Nanobody design against a Nocardiopsaceae nuclear transport factor 2 family protein

Target sequence: MTVEKEAGPRLDVDTLRHAVEDRDSEAMLSLFTEDAEYELINRNAPPGSPHALHGREEIGAAVRDVFSRDMTHELVSVVIEEDHAAYEELCTYPDGSRVLAIAMLDLTDGRIASCRTIEAWDE

Starting nanobody (VHH) sequence: EVQLVESGGGLVQAGGSLRLFCAASGFTVSDYNMAWLRQAPGKRREWVALIFTNGFAKYADSVKDRFTISRDNAKNTVSLQMNSLKPEDTAIYFCARARGFYATLWGQGTQVTVSS

Co-folded model of the target and the binder:
Amino acid sequence: MTVEKEAGPRLDVDTLRHAVEDRDSEAMLSLFTEDAEYELINRNAPPGSPHALHGREEIGAAVRDVFSRDMTHELVSVVIEEDHAAYEELCTYPDGSRVLAIAMLDLTDGRIASCRTIEAWDE
Amino acid sequence: EVQLVESGGGLVQAGGSLRLFCAASGFTVSDYNMAWLRQAPGKRREWVALIFTNGFAKYADSVKDRFTISRDNAKNTVSLQMNSLKPEDTAIYFCARARGFYATLWGQGTQVTVSS
Repeated sequence: MTVEKEAGPRLDVDTLRHAVEDRDSEAMLSLFTEDAEYELINRNAPPGSPHALHGREEIGAAVRDVFSRDMTHELVSVVIEEDHAAYEELCTYPDGSRVLAIAMLDLTDGRIASCRTIEAWDE
Repeated sequence: EVQLVESGGGLVQAGGSLRLFCAASGFTVSDYNMAWLRQAPGKRREWVALIFTNGFAKYADSVKDRFTISRDNAKNTVSLQMNSLKPEDTAIYFCARARGFYATLWGQGTQVTVSS
């Protein structure tokens, strides 16, 4: 006796690409669960003291800040699994400075429940 | 010339309060995310507080509910109110200009020493 299991919802990559590349904050936020956790690690925020945002309201404030800037965003690559995803994003400021970010995602019903991002900067 | 100059550091007893100031020149503080970082002896420089251009502020877990970052656009300054100070808060404190979460420029720092 075998019970067929249907795969759960997956991350909506079309919405992710649009949100990232067109700097659509509302589309980006629609991808997160309401109580999502977000962490960002860079040279000033090590794994032991990351920048942490709790819930869609705090994540929204940060996303709106980033997407308000005069820079371009490219979704370089995406890897999708049922409960996990990862994506690579390249951002370029008008002066040519670049930021490369890798985000690891845990998904609940196809939406981002946790996101851990590591970024590297040209400078 | 773009500069950040920190002031207000000093010696304070545990449980006390101190307010740090950061004067910016060569740019407008309201156009950037601004931050405070600190470096304790033998440790790496790490973020303490960040305020976004839209006024949203975040704090490292170790200082949450004790420290408050604020901006005075008229004076082109940033400040850090530090309450309930602990010996572990002893460090050189740096004011920084940031892009997003990333500090790109900081000053020479101001020493804060918290004694028992």

The site spanned a target helix (E58 to V66), strand residues including L40, H51, L53, Y93 and W121, and nearby loops. The binder's CDR2 lay against the helix, CDR3 reached the strands, and framework W47 met the loop around target N44. All structures and binding outcomes here were computational estimates, not measurements.

Numbering is sequential along each chain, not by an antibody scheme. Changed residues belong to the binder and their contact partners to the target. Each mutant was built on and compared with the parent sequence, the best design up to that point.

Mutant 1. K58N+R99Y. In CDR2, K58 touched L53, formed a salt bridge with target E58 and hydrogen-bonded to the A52 backbone. In CDR3, R99 lay against Y93 and W121 and paired with D95. Once both changes were made, the predicted interaction was greatly strengthened, and this became the parent sequence. N58 kept only the backbone bond and Y99 the aromatic contacts. The salt bridges seemed dispensable, though neither change could be credited alone.

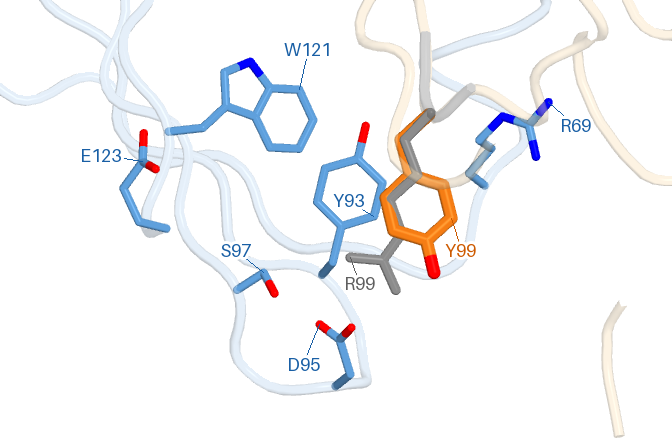
R99Y near target Y93, D95 and W121, with the old side chain gray, the new one orange and target residues blue. Only one of the repeated predictions is pictured each time, with dashes for its possible hydrogen bonds; the text goes by what most predictions agree on, which may be fewer bonds.

Mutant 2. N33I+F101D. N33 in CDR1 hydrogen-bonded to D65, while F101 in CDR3 sat among L40, H51 and A62 and made a backbone bond to N42. The pair was expected to lower affinity sharply and was dropped. The binder could not be placed reliably, plausibly because a carboxylate is costly to bury in a largely nonpolar pocket.

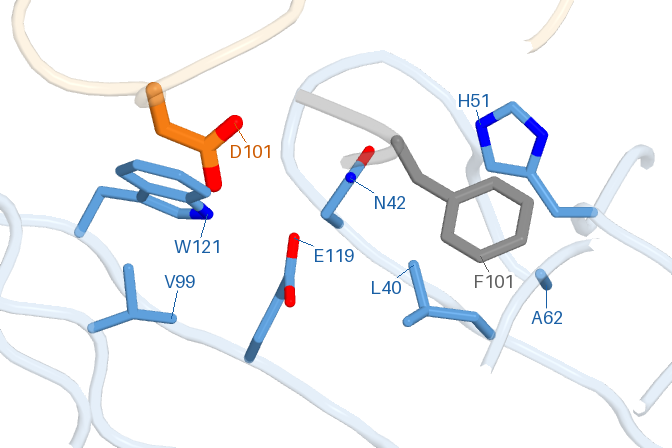
F101D laid onto the earlier design's pose, near target L40, H51 and A62.

Mutant 3. G100M. This CDR3 glycine only grazed V66, R69 and Y93. Model output showed severely impaired binding, and glycine stayed. M100 reached V66 and binder Y99 gained R69, so contacts did not explain the loss. The loop may have needed glycine's small size or backbone freedom.

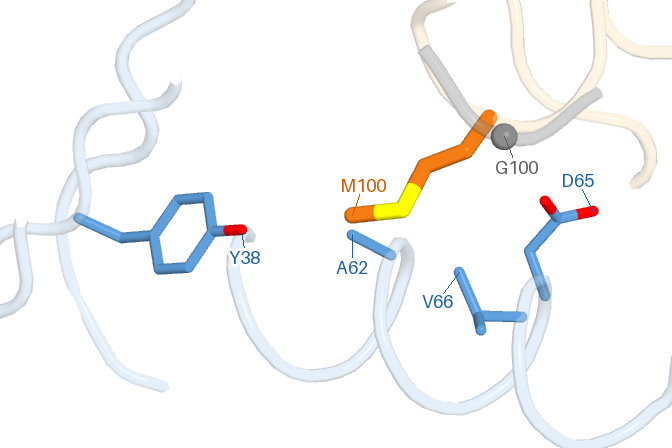
G100M beside target A62, D65 and V66.

Mutant 4. N54D+Y99L. N54 in CDR2 hydrogen-bonded to the A61 backbone, and Y99 rested on Y93 and W121. With these changes, recognition was predicted to continue about unaltered, so the parent sequence stood. D54 had no stable partner and L99 kept W121. New CDR2 contacts may have offset framework losses at N44 and P46.

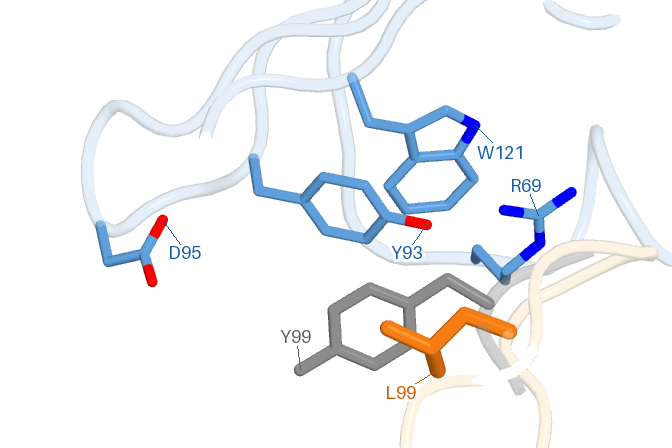
Y99L near target Y93 and W121.

Mutant 5. Y102R. This CDR3 tyrosine touched R43 and W121 and hydrogen-bonded to R43. The mutant outperformed the parent sequence in the prediction and replaced it. R102 lay along target V99 and W121, hydrogen-bonded to Y93 and formed a salt bridge with E119. Arginine probably suited this patch by combining a long nonpolar stem with a charged tip.

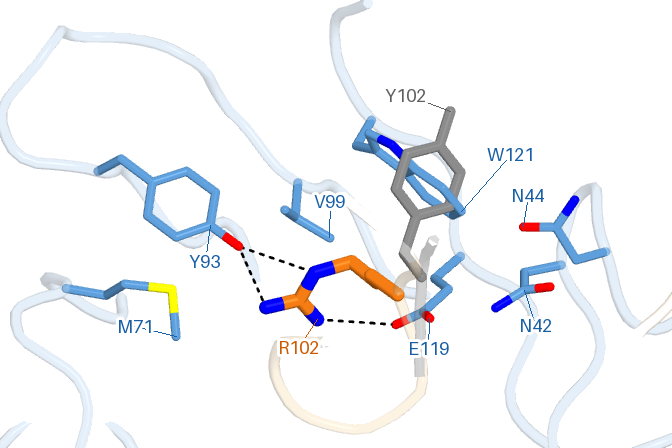
Y102R among target Y93, V99, E119 and W121.

Mutant 6. L50Y+Y99S. L50 in CDR2 brushed H51, and Y99 now leaned on R69 and Y93. Once these were changed, the modelled interaction was undermined, and neither was kept. Y50 pressed against H51, S99 hydrogen-bonded to Y93, and binder F101 lost Y38. Serine may have covered too little surface, or tyrosine may have crowded the neighboring pocket.

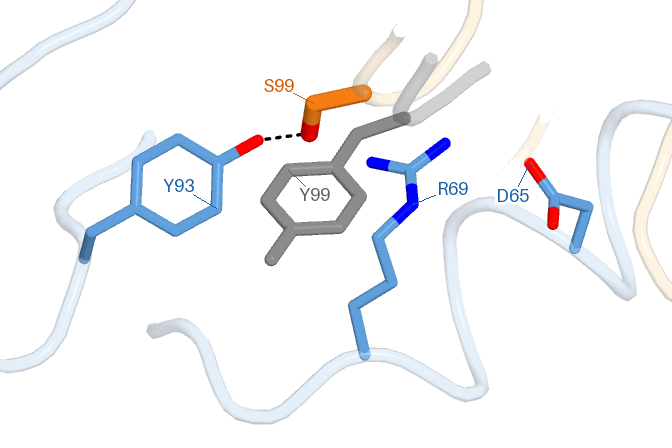
Y99S near target R69 and Y93.

Mutant 7. D31G+F101L+R102F. The backbone of D31 in CDR1 bonded to R69, F101 filled the pocket of Y38, L40, H51, L53 and A62, and R102 paired with E119. The set was expected to lower affinity greatly and was discarded. G31 kept its bond, but L101 lost Y38, A62 and the backbone bond to N42, and F102 could not form the salt bridge. Either CDR3 change could have been responsible.

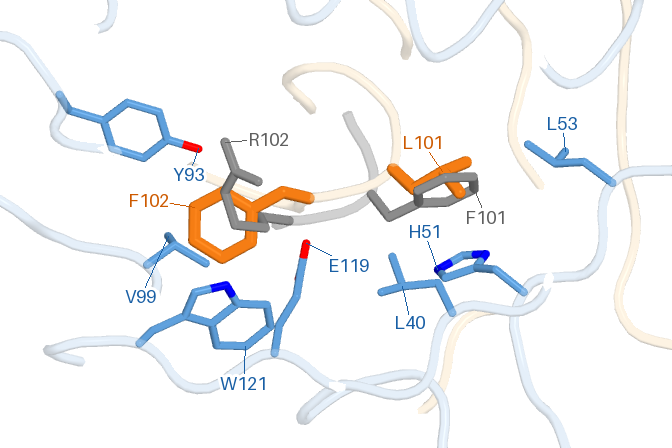
F101L and R102F with target L40, H51, L53, E119 and W121.

Mutant 8. L50D+F52M. L50 skimmed H51, and F52 in CDR2 covered A61 and A62. Model output indicated much poorer binding, so the parent sequence remained. D50 hydrogen-bonded to H51 and M52 kept both alanines, but binder N58 and G100 lost their bonds to the target. A charge beside the nonpolar pocket, or loss of the rigid ring, may have unsettled the fit.

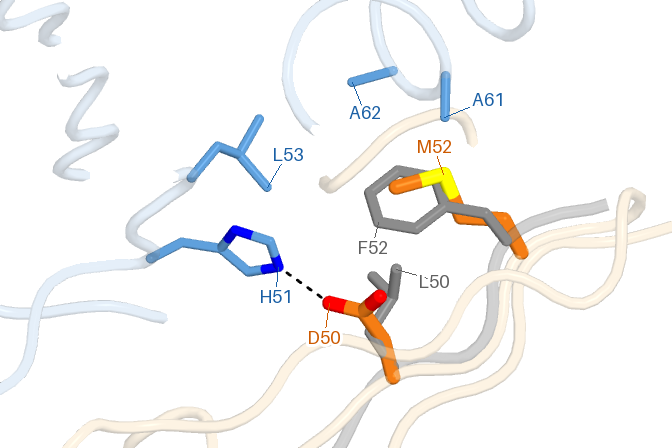
F52M and L50D near target H51, A61 and A62.

Mutant 9. A103Y. This CDR3 alanine had marginal contact with N44 and W121. Recognition was predicted to stay much the same, and the change was not adopted. Y103 touched N44 and hydrogen-bonded to H51, perhaps only compensating as binder F101 lost Y38 and R102 its bond to Y93.

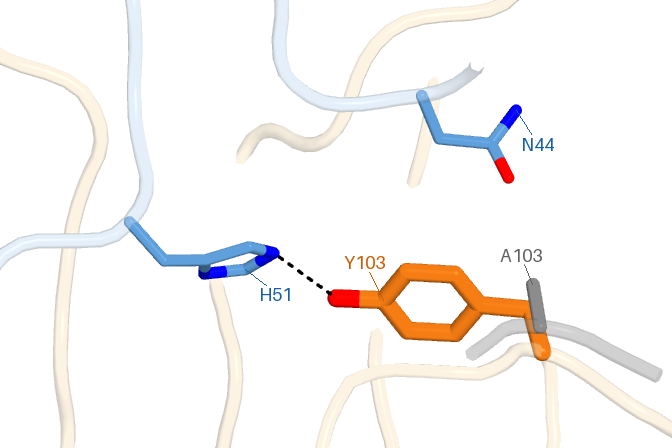
A103Y beside target N44 and H51.

Mutant 10. Y32F. Y32 in CDR1 lightly touched R69. In the model, the mutant performed like the parent sequence, which was retained. F32 touched R69 just as lightly, suggesting that the hydroxyl contributed little.

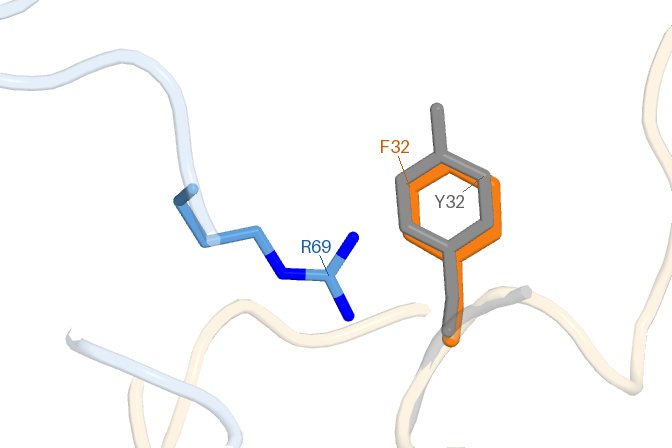
Y32F next to target R69.

Mutant 11. F101W. F101 occupied its pocket and bonded to N42 through its backbone. Once it became tryptophan, the predicted interaction was weakened, and the mutant was set aside. W101 reached the same pocket residues but lost the N42 bond, possibly because the larger ring displaced the backbone.

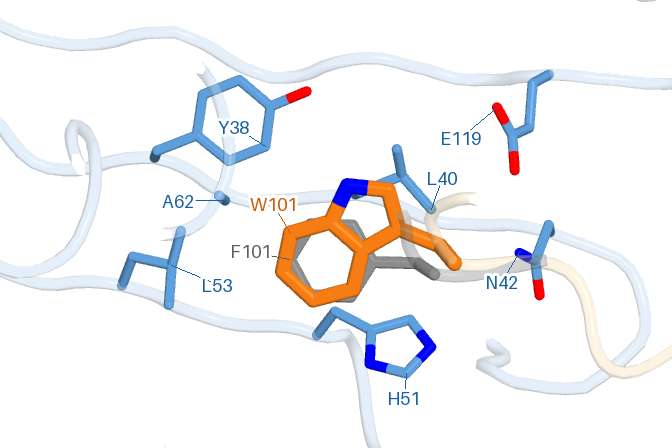
F101W among target Y38, L40, N42, H51, L53 and A62.

Mutant 12. F56S. F56 in CDR2 lay over E58 and A61 on the helix. The change was expected to lower affinity steeply and was not kept. S56 scarcely reached A61, and binder E46 and F101 lost P46 and Y38 respectively. Serine was probably too small to cover the helix.

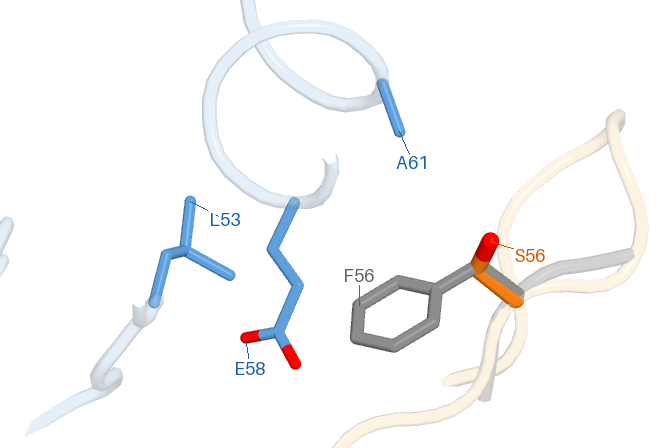
F56S near target E58 and A61.

Mutant 13. F56H+Y99I. F56 covered E58 and A61, and Y99 met R69 and Y93. Model output showed essentially unaltered binding, leaving the parent sequence in place. H56 held on to E58 and I99 kept both partners. Another flat ring apparently sufficed at 56, as did a bulky aliphatic side chain at 99.

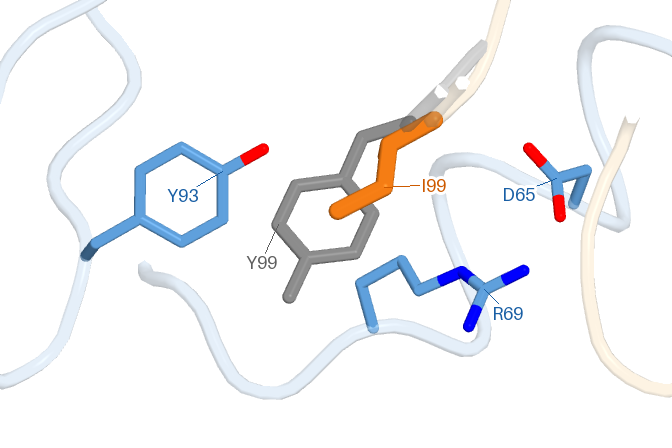
Y99I beside target R69 and Y93.

Mutant 14. F52E+Y99R+F101Y. F52 touched A61 and A62, Y99 touched R69 and Y93, and F101 sat in its pocket. Recognition was predicted to deteriorate drastically, and the changes were dropped. No dependable binding arrangement emerged. A carboxylate against alanines, an arginine beside target R69 and a buried hydroxyl were all possible causes.

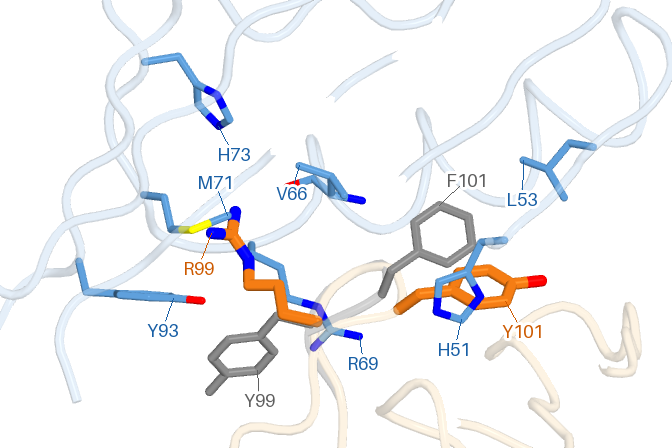
F101Y and Y99R laid onto the earlier design's pose, near target H51, L53, R69 and Y93.

Mutant 15. Y99W+F101L. Y99 lay against R69 and Y93, and F101 spanned the pocket from Y38 to A62. The mutant underperformed the parent sequence computationally and was discarded. W99 kept both partners, whereas L101 retained only H51 and made a backbone bond to N44. Leucine probably underfilled the pocket.

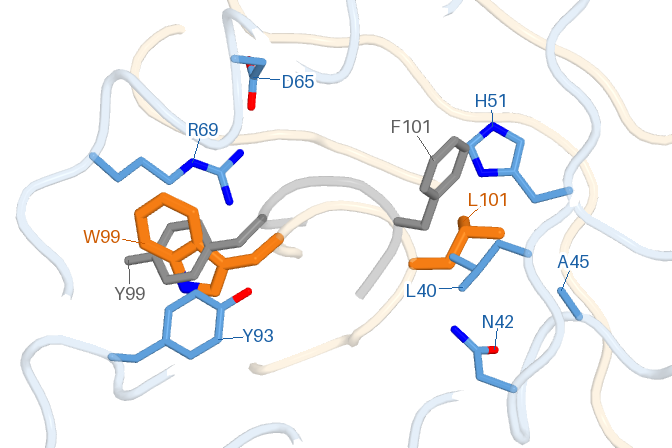
F101L and Y99W with target L40, H51, R69 and Y93.

Mutant 16. Y32W+L50A+T53I. Y32 grazed R69, L50 grazed H51, and T53 in CDR2 grazed D65 and R69. Once all were changed, the modelled interaction was badly undermined, and none was kept. W32 and I53 added nothing, A50 lost H51, and binder F101 lost Y38 and its N42 bond. L50 may have been supporting F101, though it was never changed alone.

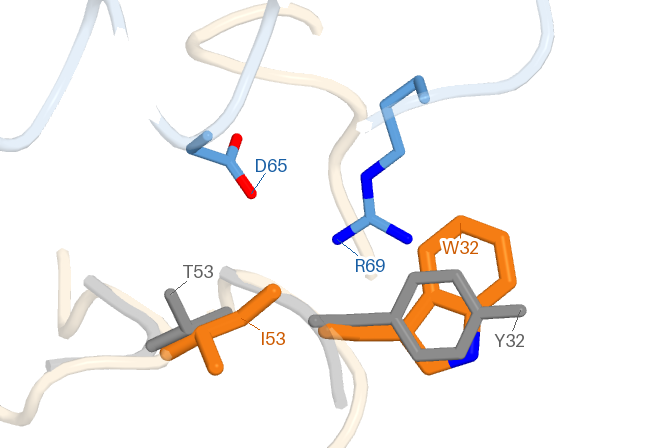
T53I and Y32W near target D65 and R69.

Mutant 17. Y32F+N33I+F101W. Y32 brushed R69, N33 hydrogen-bonded to D65, and F101 held the pocket and the N42 bond. The combination was expected to raise affinity and became the parent sequence. F32 settled against R69, I33 against D65, and W101 filled the pocket without the N42 bond. Binder Y99 gained M71 and hydrogen bonds to D70 and Y93, while G100 and R102 lost some contacts. Alone, Y32F had been neutral and F101W unfavorable, so the gain probably came from N33I or from the changes acting together.

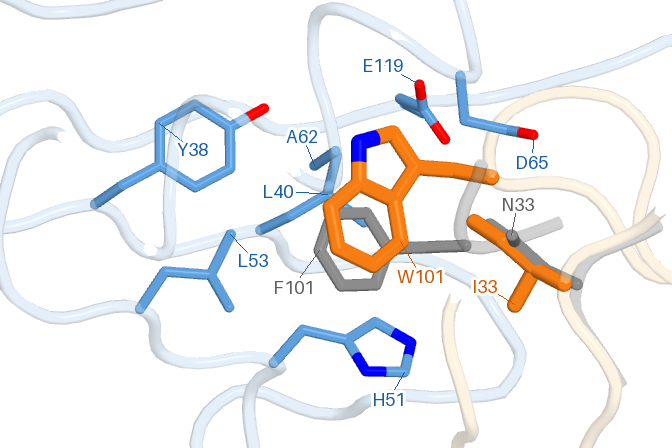
F101W and N33I with target Y38, L40, H51, L53, A62 and D65.

Mutant 18. N54I+W101V. N54 had faint contact with A61, and W101 filled the pocket. Model output showed heavily impaired binding, and the parent sequence stood. The complex could not be modelled with confidence, most likely because valine left the pocket largely empty, although N54I may have contributed.

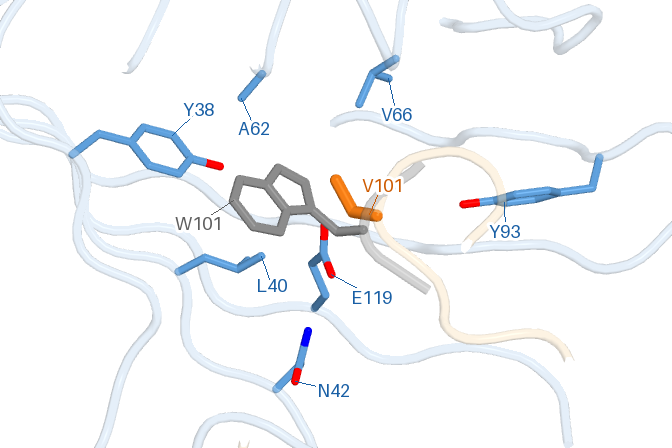
W101V near target Y38, L40 and A62.

The best design overall was mutant 17, which carried Y32F+N33I+K58N+R99Y+F101W+Y102R. Its interface was confidently modelled, and it was predicted to bind far better than the starting nanobody.

Final sequence: EVQLVESGGGLVQAGGSLRLFCAASGFTVSDFIMAWLRQAPGKRREWVALIFTNGFANYADSVKDRFTISRDNAKNTVSLQMNSLKPEDTAIYFCARAYGWRATLWGQGTQVTVSS

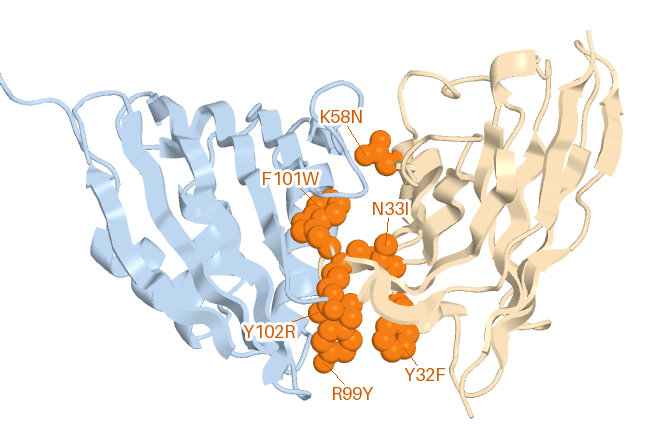
The whole final complex, with the target pale blue, the binder pale orange and side chains that differ from the start as orange spheres.

The predictions favored a large, nonpolar aromatic at binder 101, in the target pocket of Y38, L40, H51, L53 and A62. Phenylalanine served, and tryptophan was favored only alongside F32 and I33, which lay against target R69 and D65. Mutants with aspartate, leucine, valine or tyrosine at 101 all fared worse, though each carried other changes.

Arginine was favored at binder 102, near target Y93 and W121. Its E119 salt bridge was absent from the final model, where it bonded to target S97 and the D122 backbone instead. Binder 99 suited tyrosine beside target R69 and Y93, with leucine or isoleucine tolerated in combination. Against the helix, the predictions favored F52 and a ring at 56, while N58 kept a bond to the target A52 backbone. Framework W47, never varied, held the target loop from N44 to H51.

The predictions argued against methionine in place of binder G100 and serine at 56 and, less certainly, against replacing L50 or placing acidic side chains in and around the pocket.